# A nanobody against a sigma-70 region 2 domain

The target was an RNA polymerase sigma-70 region 2 domain-containing protein from a Pseudonocardiales bacterium: MDEPHVFGPRPLAGFLSTMCGDGADDLLVAAGRGDMVAFADFYDRTVHAVYGLLRGVLGEAGGADQAAQRVYLTLWRTAPWFDPAGVSACSVLLLAARRELVKPLRAILAK

The starting nanobody was: QVQLVESVGGLVQPGDSLRLSCAASGPTFSIYSMAWFRQVPGKEREFVSHINGLGFAHYADSVEGRFTISRDSAKRTVYLQMNTLAPEDTAAYYCAALRMLGGIRSRRFEVVSWGQGTLVTVSS

This is the structural model for those sequences.
């Protein structure tokens, strides 16, 4: 069987090009106006790359599925305030993913 | 590394209902779009329905209004409720896991895994 695609030694440019394609800004703007189909399209374009990033850091037992779900719930909740003139949808998505990666470290350090 | 196993299909009469299920193994079930395809012998597999990880579904015109796709993340299972079955619905039905290459309205996707298929026969 073919080896599954994994996040790892592959070029980062290929990962980023699959994460956010053309039109991600417009989809997130539309989602902020309540367009659930636009948000579903945004999710479909981006979720495998986001999951790959989260899984690559958190590992198999690290809850990457749940972290990805929280990332998209956050984007849905905050989409009404998204302004593409200030920041891209891809940047917002990456910041939300980064936030999920920081939480375990803060929990360990907050002793 | 998603493995997919469909439930047993069946032989039914026109107008009957039947529910197919597909159990998935592997840690990534929740993020794949899950789909059903069907195939009549001698023809290419055709799209029936898919549902993404958020629960948004899309249907082929021939089944919209009669079939309903759903998923249960806790049971790692996708379902196809088939109502008002007709002889033209007779086919082998395949569960599939998809990586979408475009949005949910797009027909561009990559099939990551297929189930082995299950036969549904609607008598004429």
């Amino acid at each position: 069987m073919d080896e599954p695609h994994v996040f790892g030694p592959r070029p980062l440019a290929g990962f980023l090009s699959t994460m956010c394609g053309d039109g991600a800004d417009d989809l997130l703007v539309a989602a902020g106006r309540g367009d659930m189909v636009a948000f579903a399209d945004f999710y479909d374009r981006t979720v495998h790359a986001v999951y790959g990033l989260l899984r690559g850091v958190l590992g198999e037992a690290g809850g990457a599925d749940q972290a990805a779900q929280r990332v998209y719930l956050t984007l849905w909740r905050t989409a009404p305030w998204f302004d593409p003139a200030g920041v891209s949808a891809c940047s917002v998505l990456l910041l939300a993913a980064r936030r999920e990666l920081v939480k375990p470290l803060r929990a360990i350090l907050a002793k | 590394q998603v493995q997919l196993v469909e439930s047993v299909g069946g032989l039914v009469q026109p107008g009957d209902s039947l529910r197919l299920s597909c159990a998935a193994s592997g840690p990534t079930f929740s993020i794949y779009s899950m789909a059903w395809f069907r195939q009549v012998p001698g023809k290419e597999r055709e799209f029936v329905s898919h549902i993404n990880g958020l629960g948004f579904a899309h249907y082929a015109d021939s089944v919209e209004g009669r079939f309903t796709i759903s998923r249960d993340s806790a049971k790692r299972t996708v379902y196809l409720q088939m109502n008002t079955l007709a002889p033209e619905d007779t086919a082998a039905y395949y569960c599939a896991a998809l990586r979408m290459l475009g949005g949910i309205r797009s027909r561009r996707f990559e099939v990551v895994s297929w189930g082995q298929g299950t036969l549904v026969t609607v008598s004429s």

The site was helical, running from a hydrophobic patch at target Met36, Val37, Phe39 and Ala40, past acidic Asp41 and Asp44 and the rings of Tyr43, His48 and Tyr51, to Arg55, Asp65 and Gln69. All structures and effects came from computation, not experiment. Numbering is sequential along each chain, with no antibody scheme. Replacements were always in the binder, and "the baseline" means the best design so far.

Round 1. p.Asn52Leu/p.Leu54Arg/p.Phe56Leu/p.Gly102Leu altered mainly CDR2. Asn52 had hydrogen-bonded to target Asp44, which Gly102 grazed; Leu54 had lain against target Phe39 and Tyr43, and Phe56 against target Met36 and Ala40. Predicted affinity fell sharply below baseline. No reliable pose emerged, perhaps because a hydrogen bond and hydrophobic packing were disturbed together.

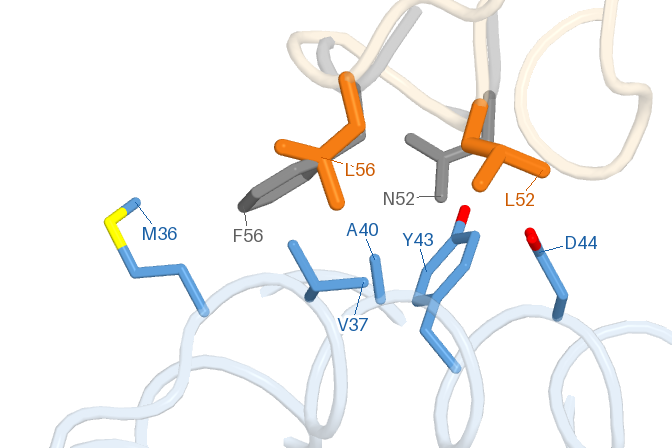
Binder p.Phe56Leu and p.Asn52Leu, overlaid on the earlier pose near target Met36, Ala40 and Asp44, with old side chains gray, new ones orange and target residues blue. The close-ups each come from a single predicted structure, whose polar contacts are dashed; the description keeps to bonds found in a majority of the models.

Round 2. p.Tyr32Ile/p.Phe56Asn removed rings that had rested on target His48 and on target Met36 and Ala40, respectively. The result was weaker predicted binding. The placement became uncertain; a small polar amide probably covered the hydrophobic patch poorly.

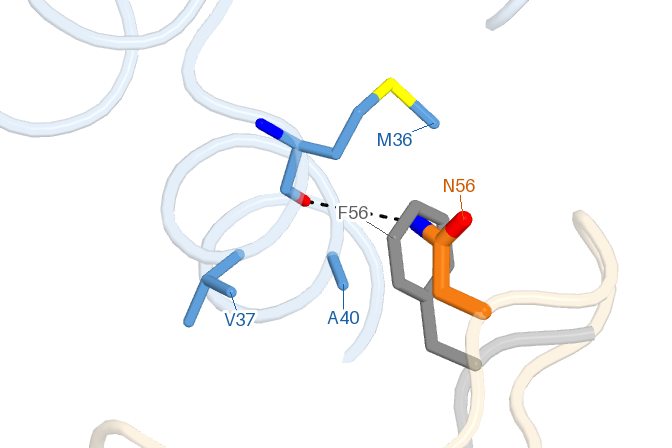
Binder p.Phe56Asn beside target Met36, Val37 and Ala40.

Round 3. p.Gly53Pro/p.Arg99Ile changed a CDR2 glycine that brushed target Tyr43 and a CDR3 arginine that leaned on target His48. This likely made the nanobody a looser binder. Without a dependable pose, the contacts offered no explanation.

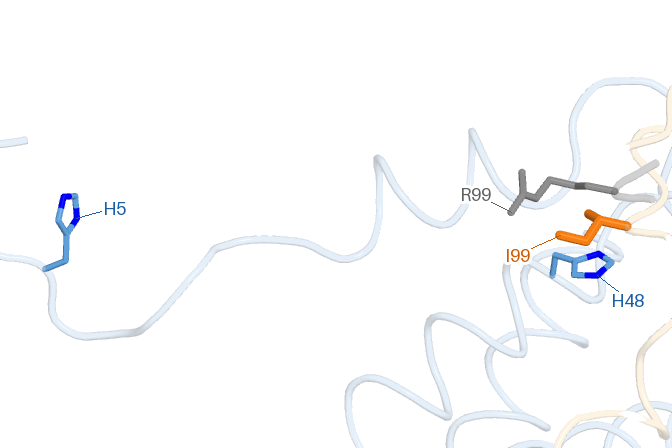
Binder p.Arg99Ile with target His5 and His48.

Round 4. In p.Ile31Lys/p.Tyr32Leu/p.Gly53Val/p.Leu98Tyr, the old Ile31 had nestled against target Val47, His48 and Tyr51. Tyr32 had also met target His48, while Gly53 and Leu98 skimmed target Tyr43 and His48, respectively. The modelled complex was greatly destabilized. No clear pose remained, and placing lysine's charge on a largely nonpolar surface may have contributed.

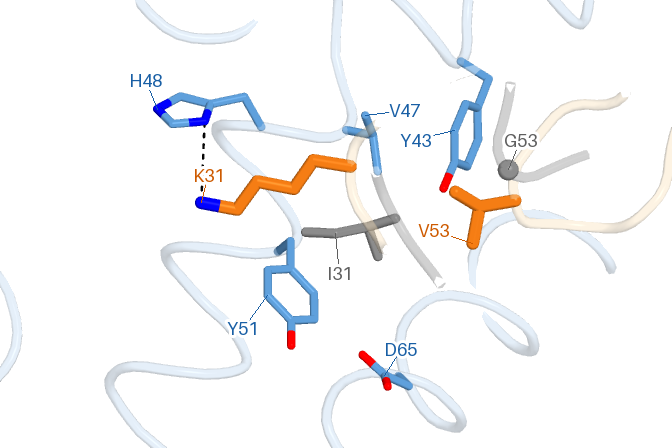
Binder p.Ile31Lys and p.Gly53Val near target Tyr43, Val47, His48 and Tyr51.

Round 5. p.Leu54Phe/p.Arg105Asn replaced the leucine on target Phe39 and Tyr43, and a CDR3 arginine that touched target Val37 and formed a salt bridge with target Asp41. Predicted affinity stayed near baseline, and neither replacement was kept. Phe54 additionally reached target Tyr72 and Leu73, while Asn105 made no lasting contact. A gain may have offset a loss, or both mattered little.

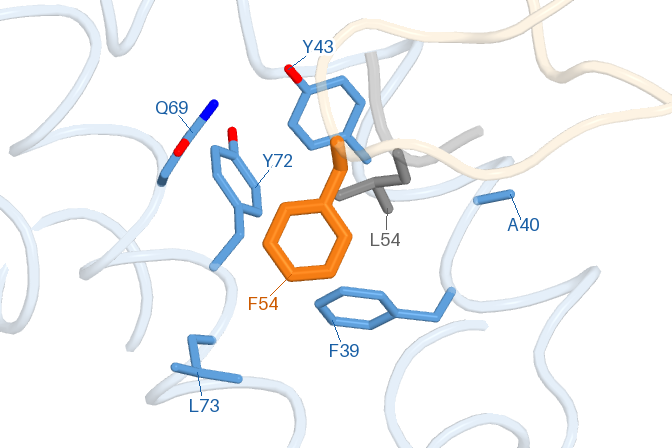
Binder p.Leu54Phe among target Phe39, Tyr43, Tyr72 and Leu73.

Round 6. p.Gly53Tyr/p.Gly102Tyr put rings where glycines had just reached target Tyr43 and Asp44, respectively. The pair produced weaker computed binding. The pose was unresolved, possibly because these loops lacked room for such bulk.

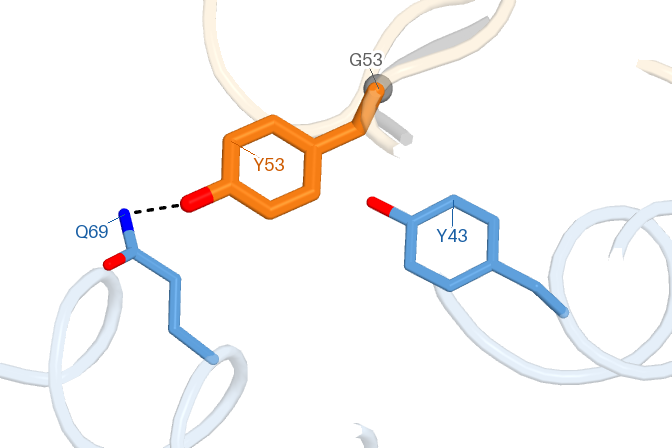
Binder p.Gly53Tyr near target Tyr43 and Gln69.

Round 7. p.Ser30His/p.Tyr32Ser/p.Arg99Pro/p.Gly103Ala spanned CDR1 and CDR3. Ser30 had hydrogen-bonded to target Asp65, Tyr32 and Arg99 had pressed on target His48, and Gly103 had grazed target Asp41 and Asp44. A looser binder was predicted. No convincing pose appeared, and no single cause could be separated out.

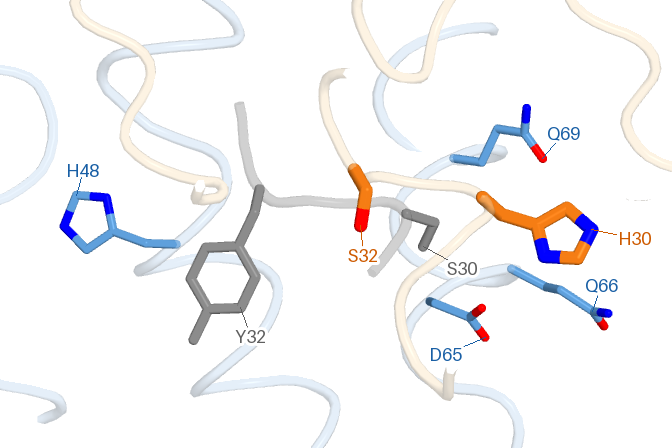
Binder p.Ser30His and p.Tyr32Ser near target His48, Asp65 and Gln69.

Round 8. p.Asn52Val/p.Arg105Gln changed the hydrogen-bond partner of target Asp44 and the salt-bridge partner of target Asp41. The modelled complex was destabilized. Its geometry was uncertain, but since round 5 had tolerated losing Arg105, suspicion fell on valine, which has no side-chain donor.

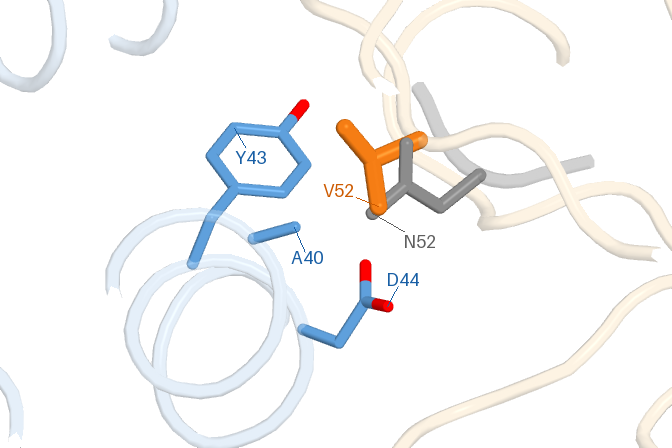
Binder p.Asn52Val beside target Ala40, Tyr43 and Asp44.

Round 9. p.Pro27Glu/p.Arg105His replaced a CDR1 proline in faint contact with target Tyr51, Arg55 and Asp65, and the arginine on target Val37 and Asp41. Predicted affinity held at about baseline, so the starting design stayed. Glu27 found no steady partner, His105 kept only target Val37, and binder Phe56 gained target Phe39. The salt bridge seemed dispensable.

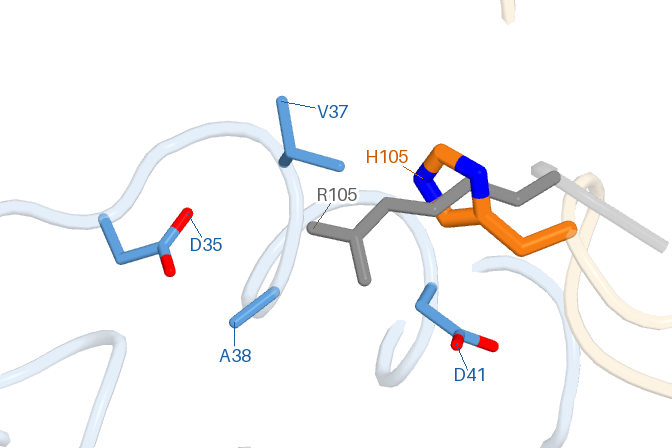
Binder p.Arg105His near target Val37 and Asp41.

Round 10. p.Tyr32Arg/p.Asn52Arg introduced positive charges where the old residues had met target His48 and Asp44, respectively. What followed was weaker predicted binding. No trustworthy pose formed. Although arginine complements aspartate, it may have been too long for position 52.

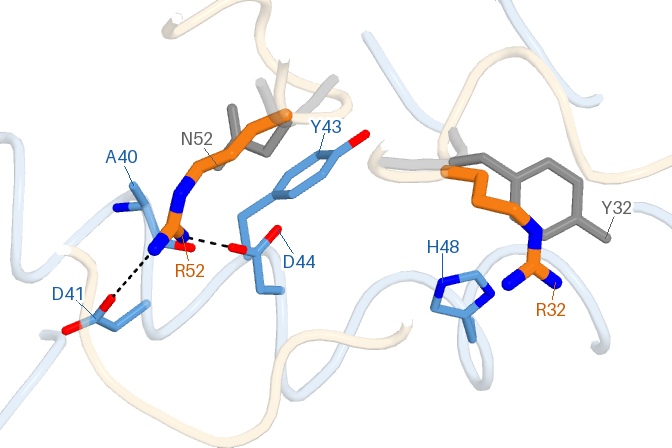
Binder p.Asn52Arg and p.Tyr32Arg near target Asp44 and His48.

Round 11. p.Thr28Gly/p.Ile104Asn replaced a CDR1 threonine resting on target Tyr51 and a CDR3 isoleucine whose backbone hydrogen-bonded to target Asp41. The pair likely made a tighter binder, and it became the baseline. Gly28 formed a backbone hydrogen bond to target Tyr51. Asn104 lay against target Ala40 and Asp41, with backbone bonds to target Asp41 and Asp44. These added polar contacts plausibly helped, though neither replacement was tested alone.

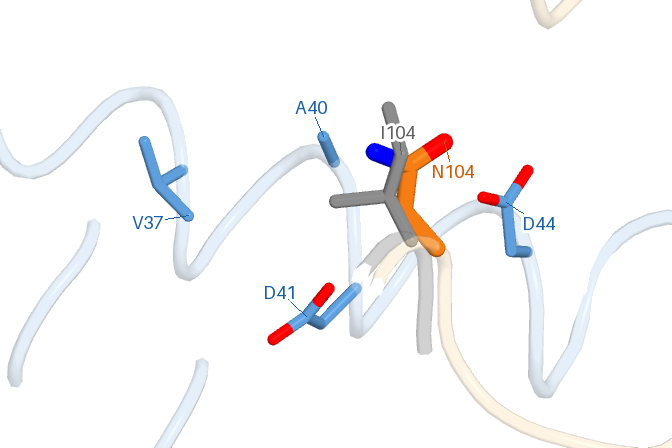
Binder p.Ile104Asn with target Ala40, Asp41 and Asp44.

Round 12. p.Asn52Asp/p.Met100Leu changed two residues that sat against target Asp44, with Asn52 also hydrogen-bonding to it. The computed complex was less stable than the baseline's. Both new residues still touched that aspartate, but Asp52 lost the bond and brought a negative charge close to it. Repulsion was the likely cost.

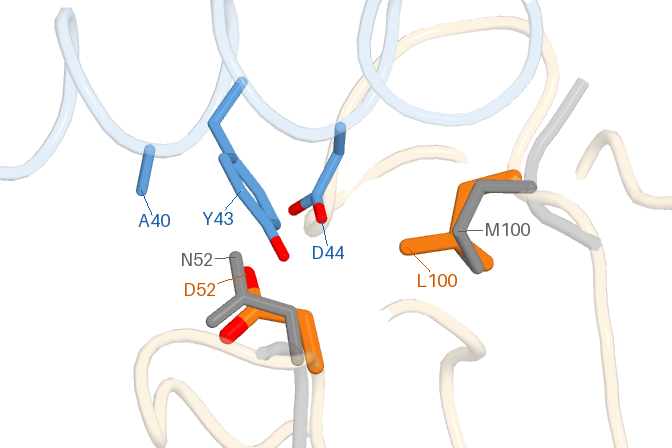
Binder p.Asn52Asp and p.Met100Leu around target Asp44.

Round 13. p.Gly28Pro/p.Phe56Gly altered the backbone partner of target Tyr51 and the ring covering target Met36 and Ala40. Predicted affinity dropped steeply. No firm pose survived. Proline has no backbone NH and glycine no side chain, so both ends of the interface may have suffered.

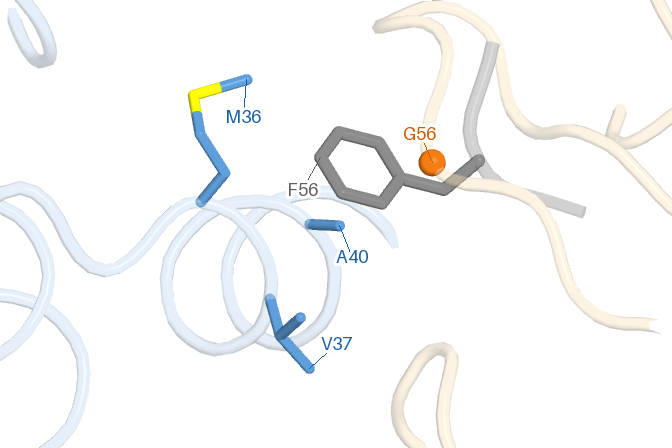
Binder p.Phe56Gly beside target Met36, Val37 and Ala40.

Round 14. p.Ser30Asp/p.Gly53Pro/p.Leu98Ile/p.Arg99Ile touched all three loops. Ser30 had bonded to target Asp65, Gly53 had brushed target Tyr43, Leu98 had skimmed target His48, and Arg99 had leaned on it. The set produced much tighter predicted binding and became the baseline. Pro53 settled on target Tyr43 and Ile99 on target Val47 and His48, while Asp30 only grazed target Tyr43 and Gln69, and Ile98 had no stable contact.

CDR1 also rearranged its contacts: Gly28 and Ile31 gained backbone bonds to target Asp65 and Tyr43, respectively. Binder Ile31 traded target Val47 for Asp65, binder Tyr32 left target His48, and binder Asn104 lost its backbone bond to target Asp44. Pro53 and Ile99 had fared poorly in round 3, so their value apparently depended on the surrounding sequence.

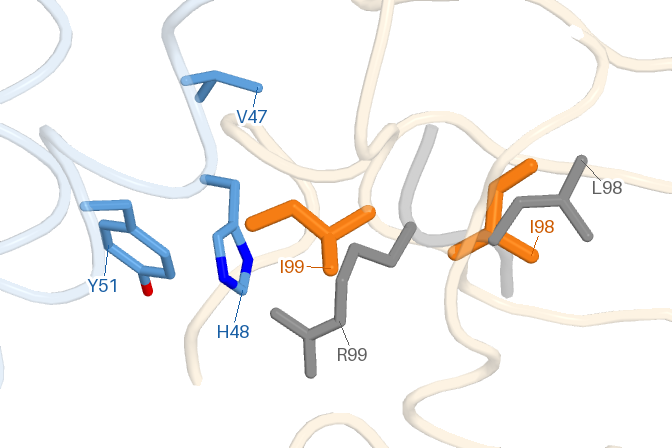
Binder p.Arg99Ile and p.Leu98Ile near target Val47, His48 and Tyr51.

Round 15. p.Tyr32Phe/p.Pro53Phe replaced a tyrosine that now lay on target Tyr51 and hydrogen-bonded to target Arg55, and the proline on target Tyr43. A far looser binder was predicted. The pose became unreliable; position 32 had lost its hydroxyl, and a large ring may have crowded position 53.

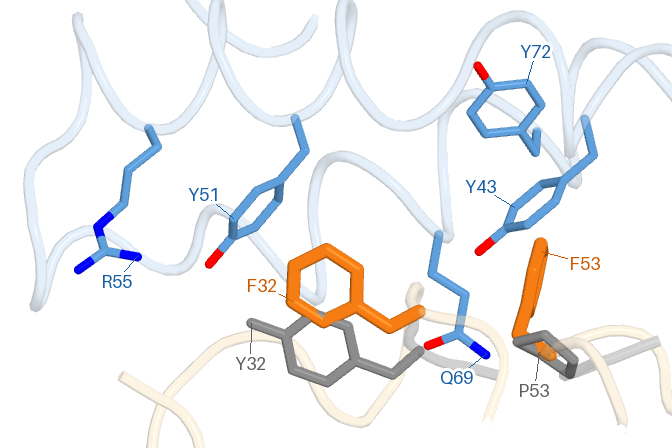
Binder p.Pro53Phe and p.Tyr32Phe near target Tyr43, Tyr51 and Arg55.

Round 16. p.Asn52Tyr/p.Leu101Lys changed the asparagine bonded to target Asp44 and a CDR3 leucine against target His48. The modelled complex was strongly destabilized. No credible pose was found. Tyrosine can donate a hydrogen bond, but its reach probably did not suit this spot.

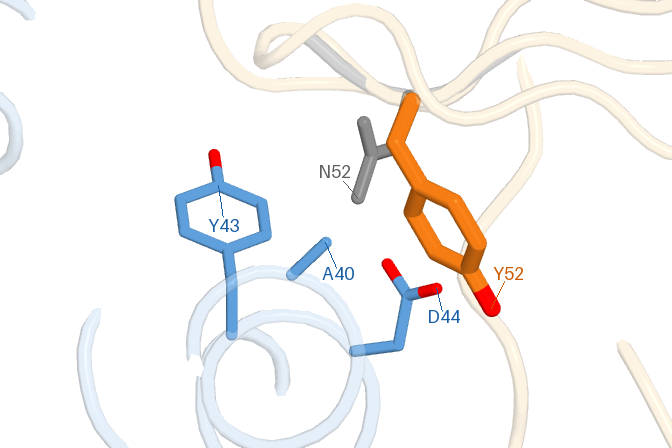
Binder p.Asn52Tyr, overlaid on the earlier pose, beside target Tyr43 and Asp44.

Round 17. p.Asn52Phe/p.Ile99Asn replaced that same asparagine and the isoleucine on target Val47 and His48. Predicted affinity fell far below baseline. The placement was undefined, plausibly because a nonpolar ring now faced an acid and a polar amide replaced hydrophobic packing.

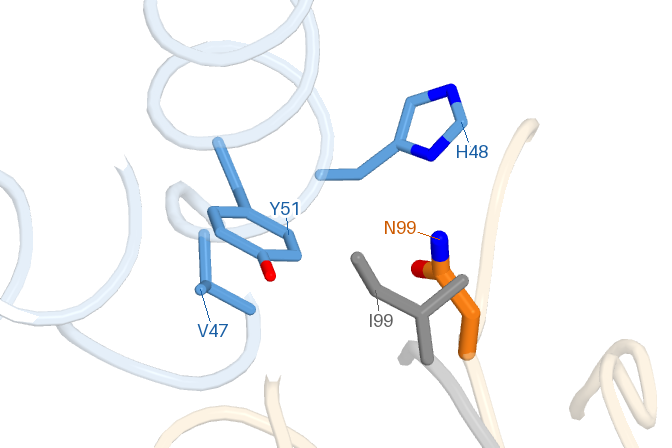
Binder p.Ile99Asn, overlaid on the earlier pose, near target Val47 and His48.

Round 18. p.Met100Val/p.Gly102Tyr changed a methionine lying on target Asp44 and a glycine just touching target Asp44 and Arg45. The outcome was much weaker computed binding. Val100 kept its contact, Tyr102 made no steady one, and binder Ile99 lost target Val47. Such small changes hardly explained the drop, though CDR3 may have been strained.

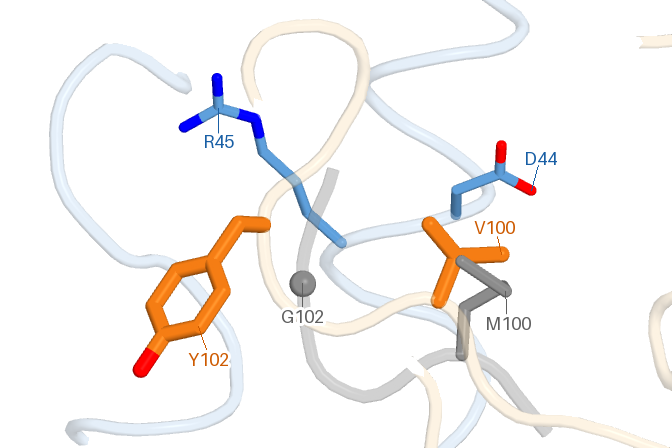
Binder p.Met100Val and p.Gly102Tyr near target Asp44 and Arg45.

Round 19. p.Ser33Pro/p.Glu110Ala replaced a CDR1 serine and a CDR3 glutamate that had only brushed target Asp44 and His48, respectively. The nanobody likely became a tighter binder, and both were kept. Pro33 grazed target Asp44 and Val47, and Ala110 had no steady contact. Binder Pro27, Gly28 and Ile31 gained target Arg55, Tyr51 and Gln69, respectively, while binder Ile99 and Leu101 lost target Val47 and His48. The benefit was probably indirect, perhaps through loop shape.

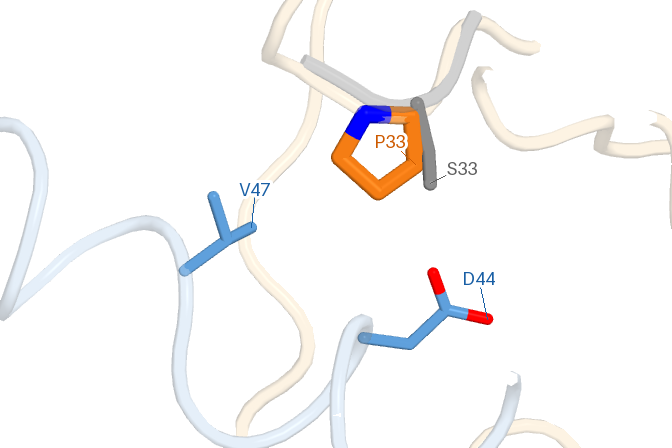
Binder p.Ser33Pro near target Asp44 and Val47, with the old binder overlaid on the new pose.

The best design combined the replacements of rounds 11, 14 and 19. It had a confidently modelled interface and was predicted to bind far better than the start: QVQLVESVGGLVQPGDSLRLSCAASGPGFDIYPMAWFRQVPGKEREFVSHINPLGFAHYADSVEGRFTISRDSAKRTVYLQMNTLAPEDTAAYYCAAIIMLGGNRSRRFAVVSWGQGTLVTVSS

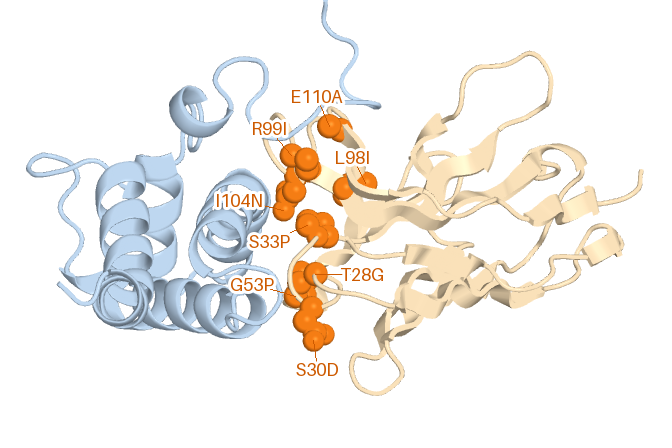
The whole final complex, with the target pale blue, the binder pale orange and side chains differing from the start as orange spheres.

For this target, the predictions favored a compact, neutral hydrogen-bond donor at binder position 52, facing target Asp44; every variant lacking Asn52 did worse, although each carried other replacements. Binder Asn104 added polar contacts with target Asp41 and Asp44, and binder Met100 lay against the latter.

They also favored hydrophobic cover: binder Phe56 on target Met36, Val37 and Ala40, binder Leu54 on target Phe39, Ala40 and Tyr43, and, in the right context, binder Pro53 and Ile99 on target Tyr43 and His48. In CDR1, Gly28 supplied backbone bonds to target Tyr51 and Asp65, Ile31 bonded through its backbone to target Tyr43, and Ile31 and Tyr32 both covered target Tyr51.

The salt bridge from binder Arg105 appeared optional. The predictions argued against negative charge or bulk at binder position 52, large side chains at 53 and 102, and giving up the rings at 32 and 56 or the tyrosine hydroxyl at 32.